# Nanobody substitutions at the surface of a BsuPI domain

A tyrosine on one of the target's strands lies where the binder's CDR2 and CDR3 loops meet. The target is an intracellular proteinase inhibitor BsuPI domain-containing protein from Streptosporangiaceae, and the binder is a 126-residue nanobody. Every structure and effect on binding here is computed rather than measured.

Target: MDAISSLSRPYVYVWIEGAYGTETVQLAFTGVGVKPTEDDWRAAEWNTASITREGAEARVLVGPGSPNELPVGTYDVWARVTAPVEQPVMLAGQLPIV

Starting binder: QVQLVESGGGLVQAGGSLRLSCAASGLRISSYAMAWFRRAPGKEREFVAAINPSGTDPYYADSVKGRFTISRDHAKNTVSLQMNSLRPEDTAVYYCAAVRAFFSASADREIAYSYWGQGTRVTVSA

In silico complex, binder last:
């Protein structure tokens, strides 16, 4: 592992197809097979360098010293994008934290 | 279903260069983080490089940093590993891997990846 250690500020990245990169975006981390509730959503940011016509990449800082520290375990990762009329929710897959 | 197929391996002299490719089918690499691992004879599989889905943030093992470059080609749905200044210790079978939700602190862990290719052999002669 490069300089990314337990002391660094690692990100969880999720690509969101069709996003403009200007919407409100949130990620949720739940137990495997568990749907998120409102308390599960964490503020995420857009990777502004990622924005294209096809979509944008959301990321959230995870780890010690961040607002989103995750214990060791396996999670389902969810993304929610809030647009003026719609709020699509998607399952982005499993995320092992080791 | 999902398949990752590596290519571009072969025999090369020390100091030379080689470009590996990983063609994906059944998934769009634009939605996935991609990684390369390698297994040398008699050793366990080890991390080489990874790249986040958008391609903005590459990650490298210390042993290859400055010599190898990971890149993606969304039009061809491939990820590549450009390997320069090759050394005999780079001799290995190289594997491509993919995952949808990418945690950068676990980039070097095999468990972090959901899909794996079958590998391509690289031999670097002295």
């Amino acid at each position: 592992m490069d300089a990314i250690s337990s002391l660094s500020r690692p990100y969880v990245y999720v690509w969101i197809e069709g996003a403009y990169g200007t919407e409100t975006v949130q990620l949720a981390f739940t137990g495997v097979g568990v749907k998120p509730t409102e308390d599960d959503w964490r503020a995420a940011e857009w990777n502004t360098a990622s924005i294209t016509r096809e979509g944008a990449e959301a990321r959230v800082l995870v780890g010690p010293g961040s607002p989103n520290e995750l214990p060791v375990g396996t999670y389902d990762v969810w993304a929610r994008v809030t647009a003026p009329v719609e709020q699509p929710v998607m399952l982005a897959g499993q995320l092992p934290i080791v | 279903q999902v398949q990752l197929v590596e290519s571009g391996g072969g025999l090369v002299q020390a100091g030379g260069s080689l470009r590996l490719s990983c063609a994906a089918s059944g998934l769009r690499i634009s939605s996935y983080a991609m990684a390369w691992f390698r297994r040398a004879p008699g050793k366990e599989r080890e991390f080489v490089a990874a790249i986040n889905p958008s391609g903005t943030d590459p990650y490298y093992a210390d042993s290859v940093k400055g010599r190898f470059t990971i890149s993606r080609d969304h039009a061809k749905n491939t990820v590549s590993l450009q390997m320069n200044s090759l050394r005999p210790e780079d001799t290995a079978v190289y594997y491509c891997a993919a995952v949808r939700a990418f945690f950068s602190a676990s980039a070097d862990r095999e468990i972090a990846y959901s899909y794996w290719g079958q590998g391509t052999r690289v031999t670097v002669s002295a």

Numbering is sequential along each chain and follows no antibody scheme. Each candidate makes one substitution in the best design so far.

## Around the target's Y13 and W15

Binding is evaluated for N52->K, which is predicted to hurt it badly. The binder's N52, in CDR2, rests against target Y13 and hydrogen bonds to target E57. Lysine yields no reliable pose, so despite a charge that complements E57, it is probably too long for the space.

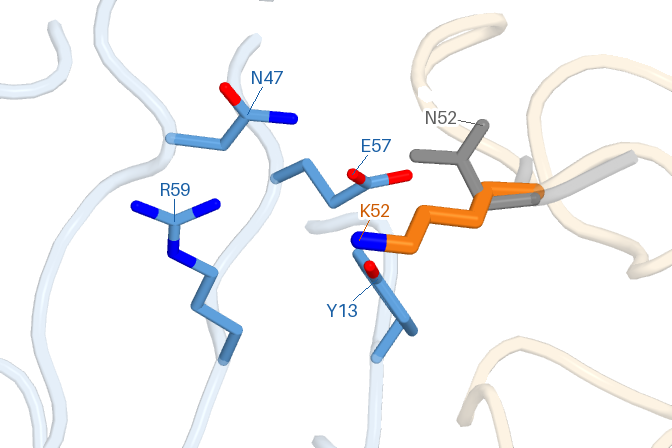
N52->K on the earlier pose near target Y13 and E57, with the old side chain gray, the new one orange and target residues blue. Dashes in these pictures mark polar contacts in a single prediction; only those that persist from model to model count as bonds in the text.

The substitution is R100->D, and the modelled hold on the target is far looser. In CDR3, R100 hydrogen bonds to the backbone of target W15. The complex becomes uncertain with aspartate, which is shorter and cannot donate such a bond.

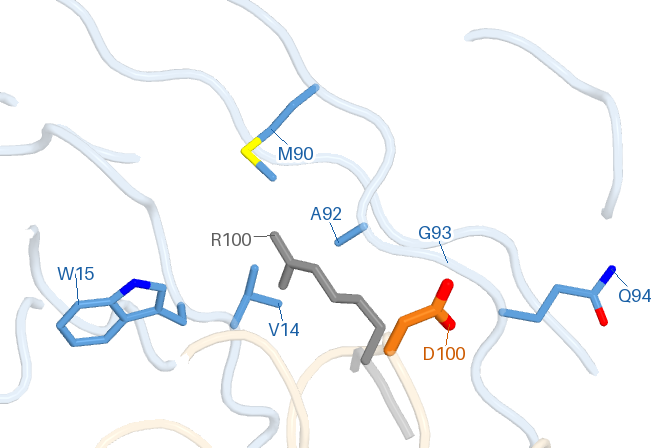
R100->D on the earlier pose, near target W15 and A92.

Introducing S30->Y is expected to leave binding about the same. Serine at this CDR1 position only grazes target W15, while tyrosine lies against it. That added packing brings no evident benefit, and serine stays.

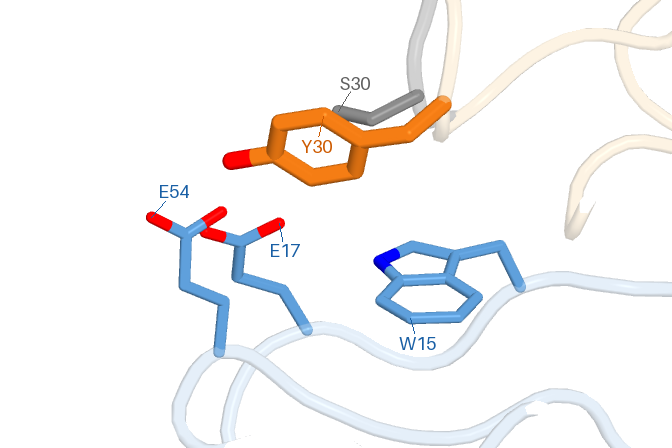
S30->Y with target W15, E17 and E54.

Comparing D57->S with the best design so far, predicted binding strongly favors keeping aspartate. D57 in CDR2 both touches target Y13 and hydrogen bonds to it. The serine variant cannot be placed with confidence, perhaps because its side chain falls short of the tyrosine.

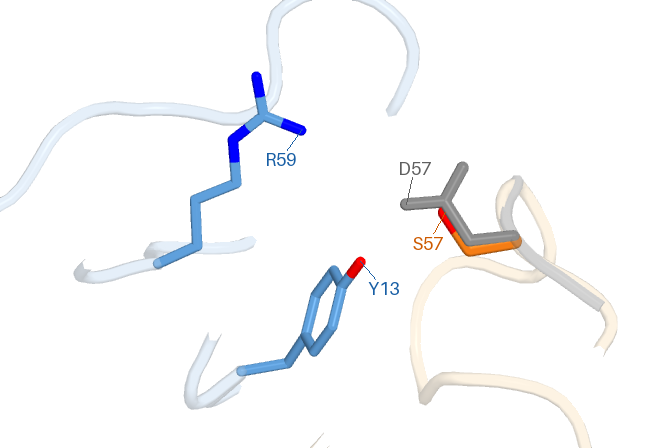
D57->S on the earlier pose, beside target Y13 and R59.

If you make S106->A, computed binding stays put. Serine in CDR3 brushes target P96 and V98, and alanine brushes only V98. Elsewhere, binder D108 and I111 gain contact with target I4 and P96 respectively, while binder D57 loses its packing against target Y13. The substitution is not kept.

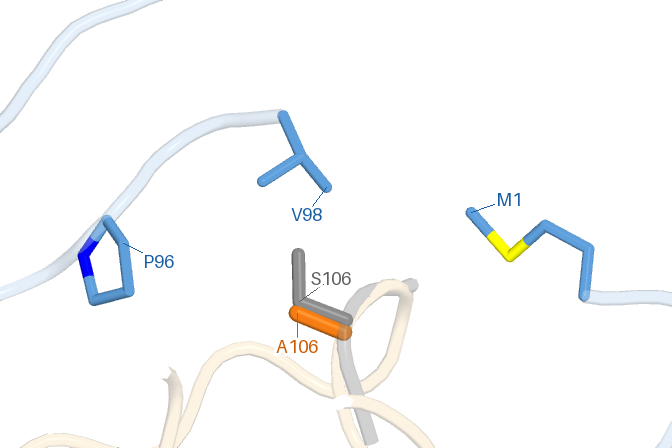
S106->A with target P96 and V98.

The R100->V variant is predicted to lose affinity. Valine meets target A92 but gives up the hydrogen bond to the backbone of target W15. The loss is milder than with aspartate, and together they suggest that this position needs arginine's reach and donor groups.

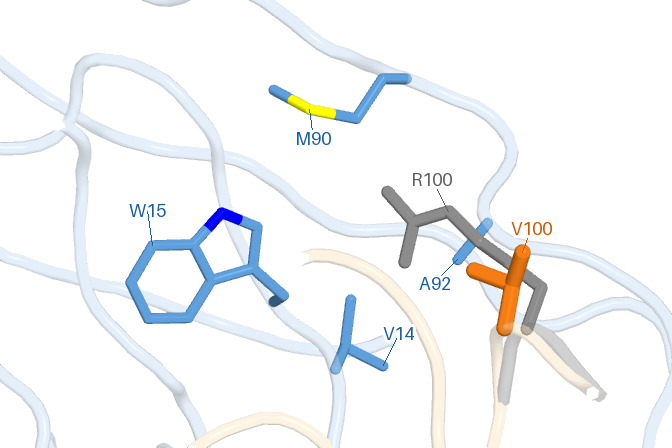
R100->V with target W15, M90 and A92.

Evaluating Y59->L shows a large drop in predicted binding. Y59 in CDR2 contacts target I4 and hydrogen bonds to target Y13. Leucine offers neither a ring nor a hydroxyl, which may explain why no dependable pose emerges.

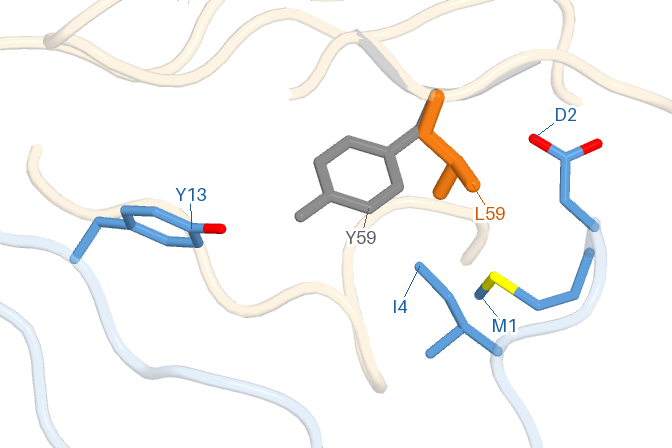
Y59->L on the earlier pose, near target I4 and Y13.

With S30->R, the modelled hold on the target is tighter. Where serine scarcely reaches target W15, arginine lies against it and forms a salt bridge with target E54. Tyrosine also contacts W15 without helping, so the charge pair is the likelier source of the gain. R30 is carried forward.

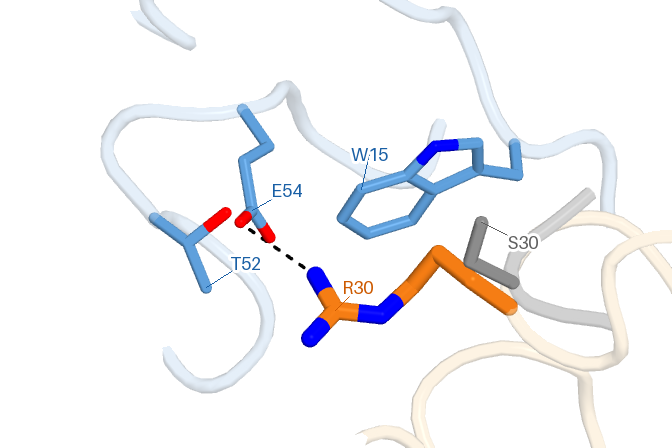
S30->R with target W15, T52 and E54.

## The polar surface near target E57 and E17

Introducing S54->Y is expected to lower binding sharply. S54 in CDR2 nestles against target S50 and E57, hydrogen bonding to target N47 and E57, with a further backbone bond to E57. Tyrosine leaves the binding pose unresolved, plausibly because its ring cannot fit this close network.

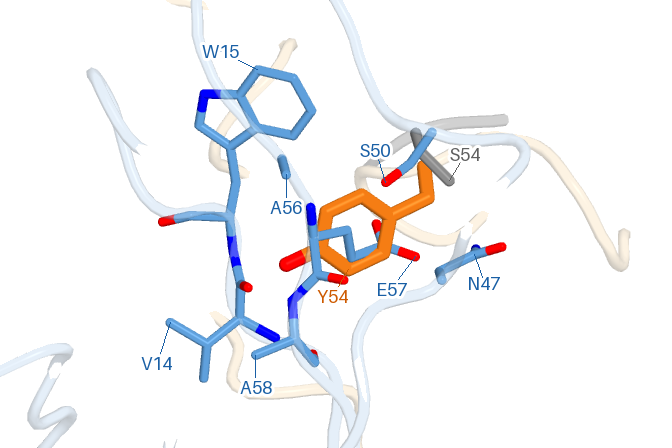
S54->Y on the earlier pose, among target N47, S50 and E57.

Between S31->R and the best design so far, the predicted advantage goes to the existing design. S31 in CDR1 skims target W15 and E17, whereas arginine packs against W15 and forms a salt bridge with E17. These contacts look favorable and do not explain the loss.

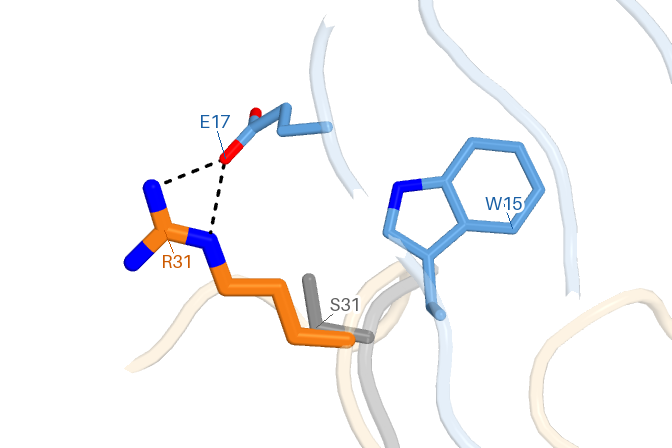
S31->R with target W15 and E17.

## The target's C-terminal end

If you make S106->Q, computed binding goes up. Serine hardly touches target P96 and V98, but glutamine hydrogen bonds to the backbone of both and leans on target I97 and V98. Its longer amide side chain appears to span a gap that serine and alanine leave open. Binder R28 also gains a salt bridge to target E54, and binder R109 loses contact with target V98. Q106 is kept alongside R30.

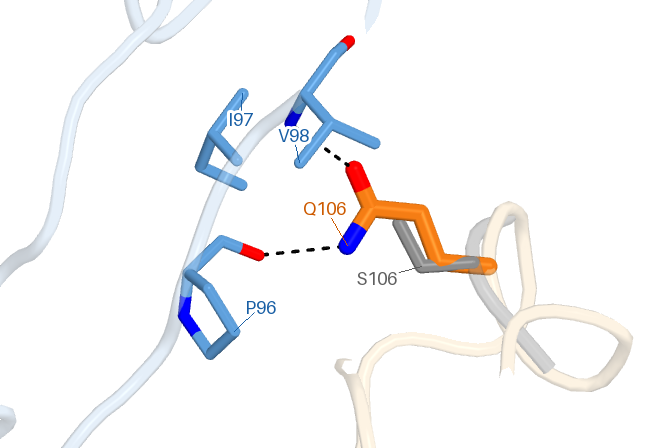
S106->Q with target P96, I97 and V98.

## The tip of CDR2

The T56->Q variant is predicted to lose much of its affinity. T56 hydrogen bonds to target N47 and sits against target A49, in a helix. Glutamine can also form hydrogen bonds, yet gives no trustworthy pose, suggesting that threonine's compact shape matters.

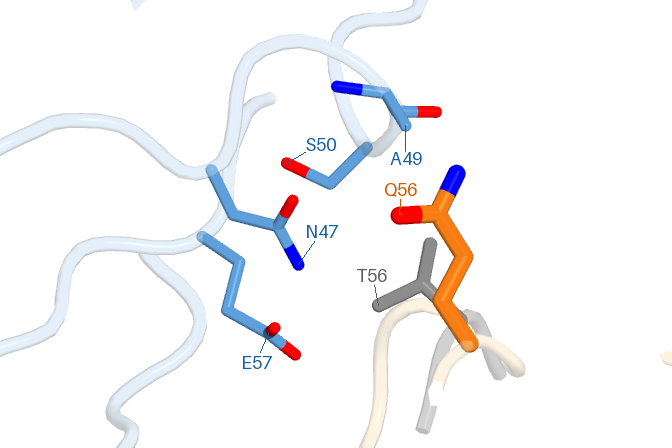
T56->Q on the earlier pose, near target N47 and A49.

Binding is evaluated for P53->D, which hurts it severely in the prediction. P53 rests on target E57, and with aspartate the binder has no convincing placement. Likely causes are repulsion between the two acids and loss of proline's restraint on the loop.

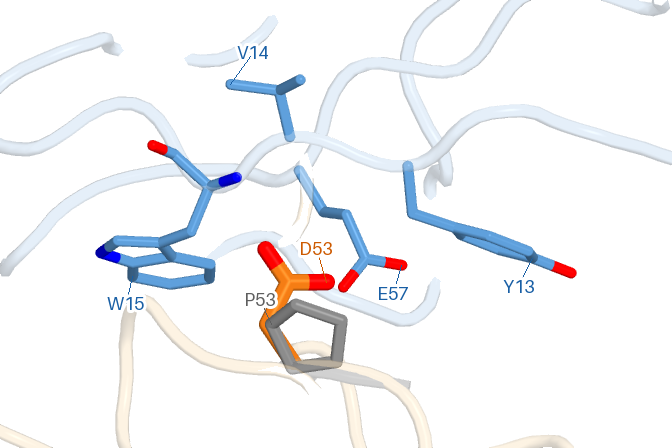
P53->D on the earlier pose, near target Y13, W15 and E57.

## The hydrophobic surface under CDR3

With A105->K, the modelled hold is neither tighter nor looser. Alanine makes glancing contact with target P10, and lysine packs against it more fully but gains no partner for its charge. Alanine stays.

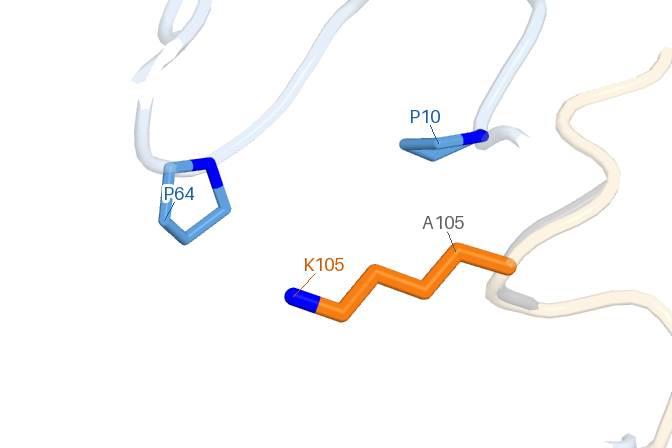
A105->K with target P10 and P64.

Introducing A101->V is expected to raise binding. Alanine contacts target V77, and valine keeps that contact while reaching target V14, A92, G93 and L95. Its extra methyl groups seem to fill a nonpolar hollow between strands. Binder F103 also picks up contact with target Y11. V101 joins R30 and Q106 in the best design so far.

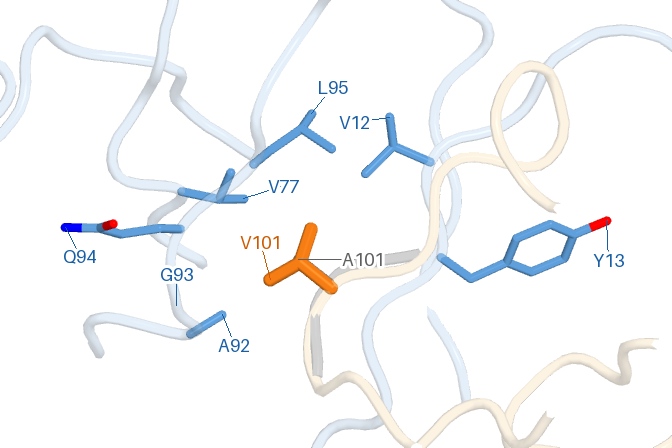
A101->V with target V77, A92, G93 and L95.

## CDR2 and CDR3 across the target's strands

Set against the best design so far, N52->S comes off worse in predicted binding. Serine preserves the packing against target Y13 but loses the hydrogen bond to target E57, and a contact gained between binder P53 and target Y13 does not compensate. Given the lysine result, asparagine appears to have the length this bond requires.

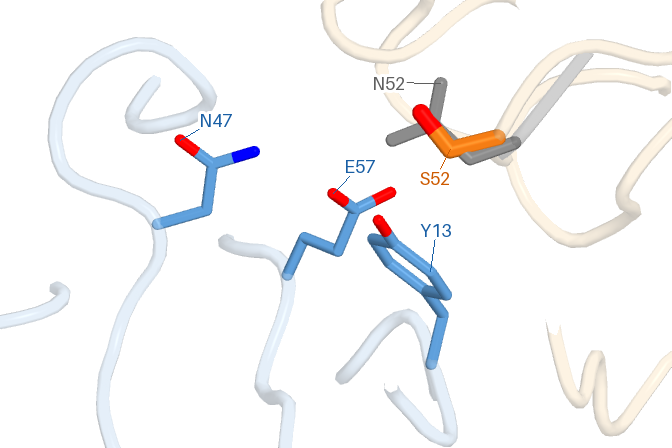
N52->S with target Y13, N47 and E57.

If you make Q106->D, computed binding goes down. Aspartate only skirts target P96, I97 and V98, and the hydrogen bonds to their backbone disappear, probably because it is shorter and lacks an amide donor. Binder R109 regains contact with target V98, while binder F103 loses target Y11.

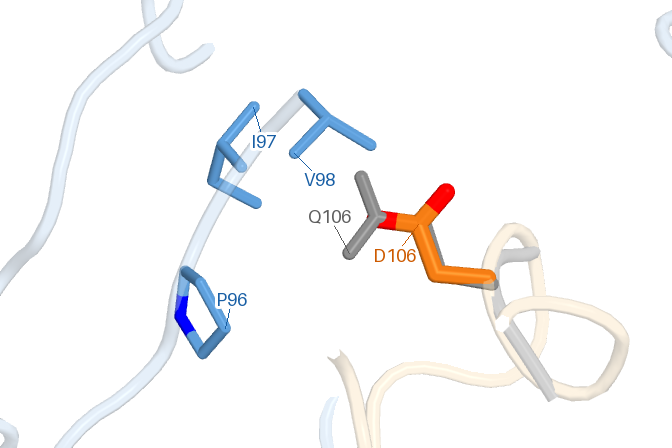
Q106->D with target P96, I97 and V98.

The S54->V variant is predicted to suffer a large loss of affinity. Valine lacks the hydroxyl that serine offers to target N47 and E57, and no reliable complex results. Since valine is much smaller than tyrosine and fares similarly, the position seems to need both small size and hydrogen bonding.

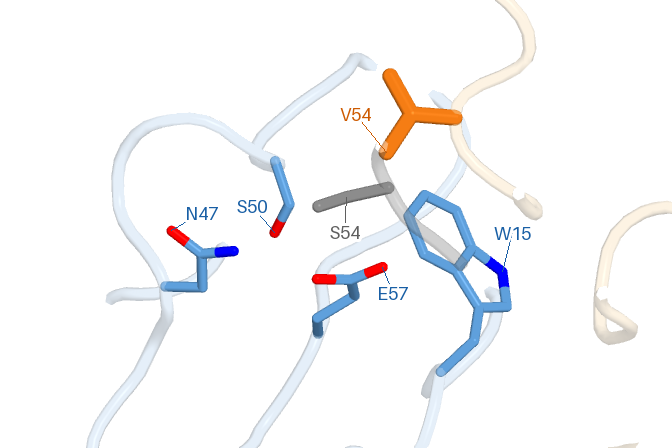
S54->V on the earlier pose, among target N47, S50 and E57.

Evaluating F103->M shows weaker predicted binding. F103 in CDR3 contacts target P10, Y11, V12, V62, L95 and I97, of which methionine retains only V12, V62 and I97. A flexible chain apparently covers this broad pocket less well than an aromatic ring, and phenylalanine stays.

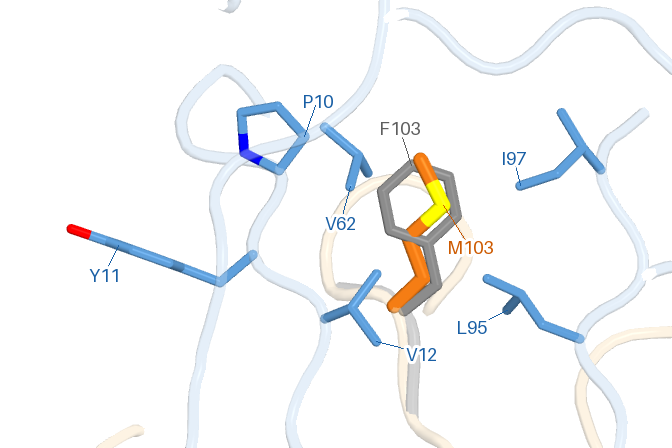
F103->M with target P10, Y11, V12, V62, L95 and I97.

## The whole interface

The best design overall combines S30->R, A101->V and S106->Q, and its predicted binding is far better than that of the start, with a confidently modelled interface.

Final binder: QVQLVESGGGLVQAGGSLRLSCAASGLRIRSYAMAWFRRAPGKEREFVAAINPSGTDPYYADSVKGRFTISRDHAKNTVSLQMNSLRPEDTAVYYCAAVRVFFSAQADREIAYSYWGQGTRVTVSA

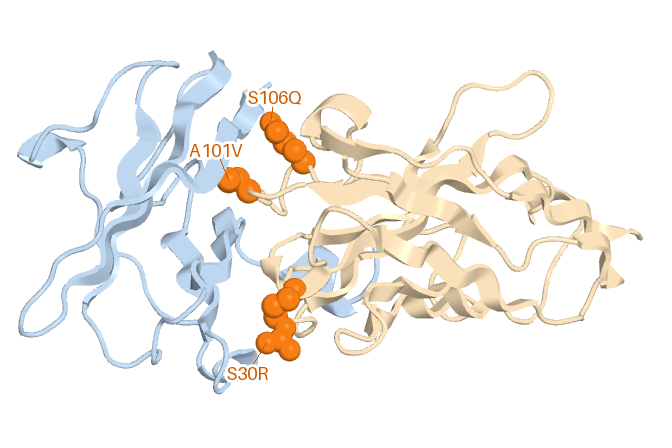
The final complex, with the target pale blue, the binder pale orange and side chains that differ from the start as orange spheres.

The predictions favor a CDR3 that lies along the target's strands. Binder F102 and S104 pair backbone to backbone with target Y13 and Y11, while valine at 101 and phenylalanine at 103 fill the neighboring hydrophobic surface. On either side, long hydrogen bonding side chains, arginine at 100 and glutamine at 106, reach the target's backbone. Aspartate is disfavored at both.

In CDR2, the predictions favor leaving binder N52, P53, S54, T56, D57 and Y59 as they are, closely fitted around target Y13, N47 and E57. In CDR1 they favor arginine at 30, where it pairs with target E54, but not at 31, so an added salt bridge is no guarantee of improvement. The main changes to avoid are extra bulk at the tip of CDR2, an acid beside target E57, and the loss of side chains that hydrogen bond to target Y13 or to the target's backbone.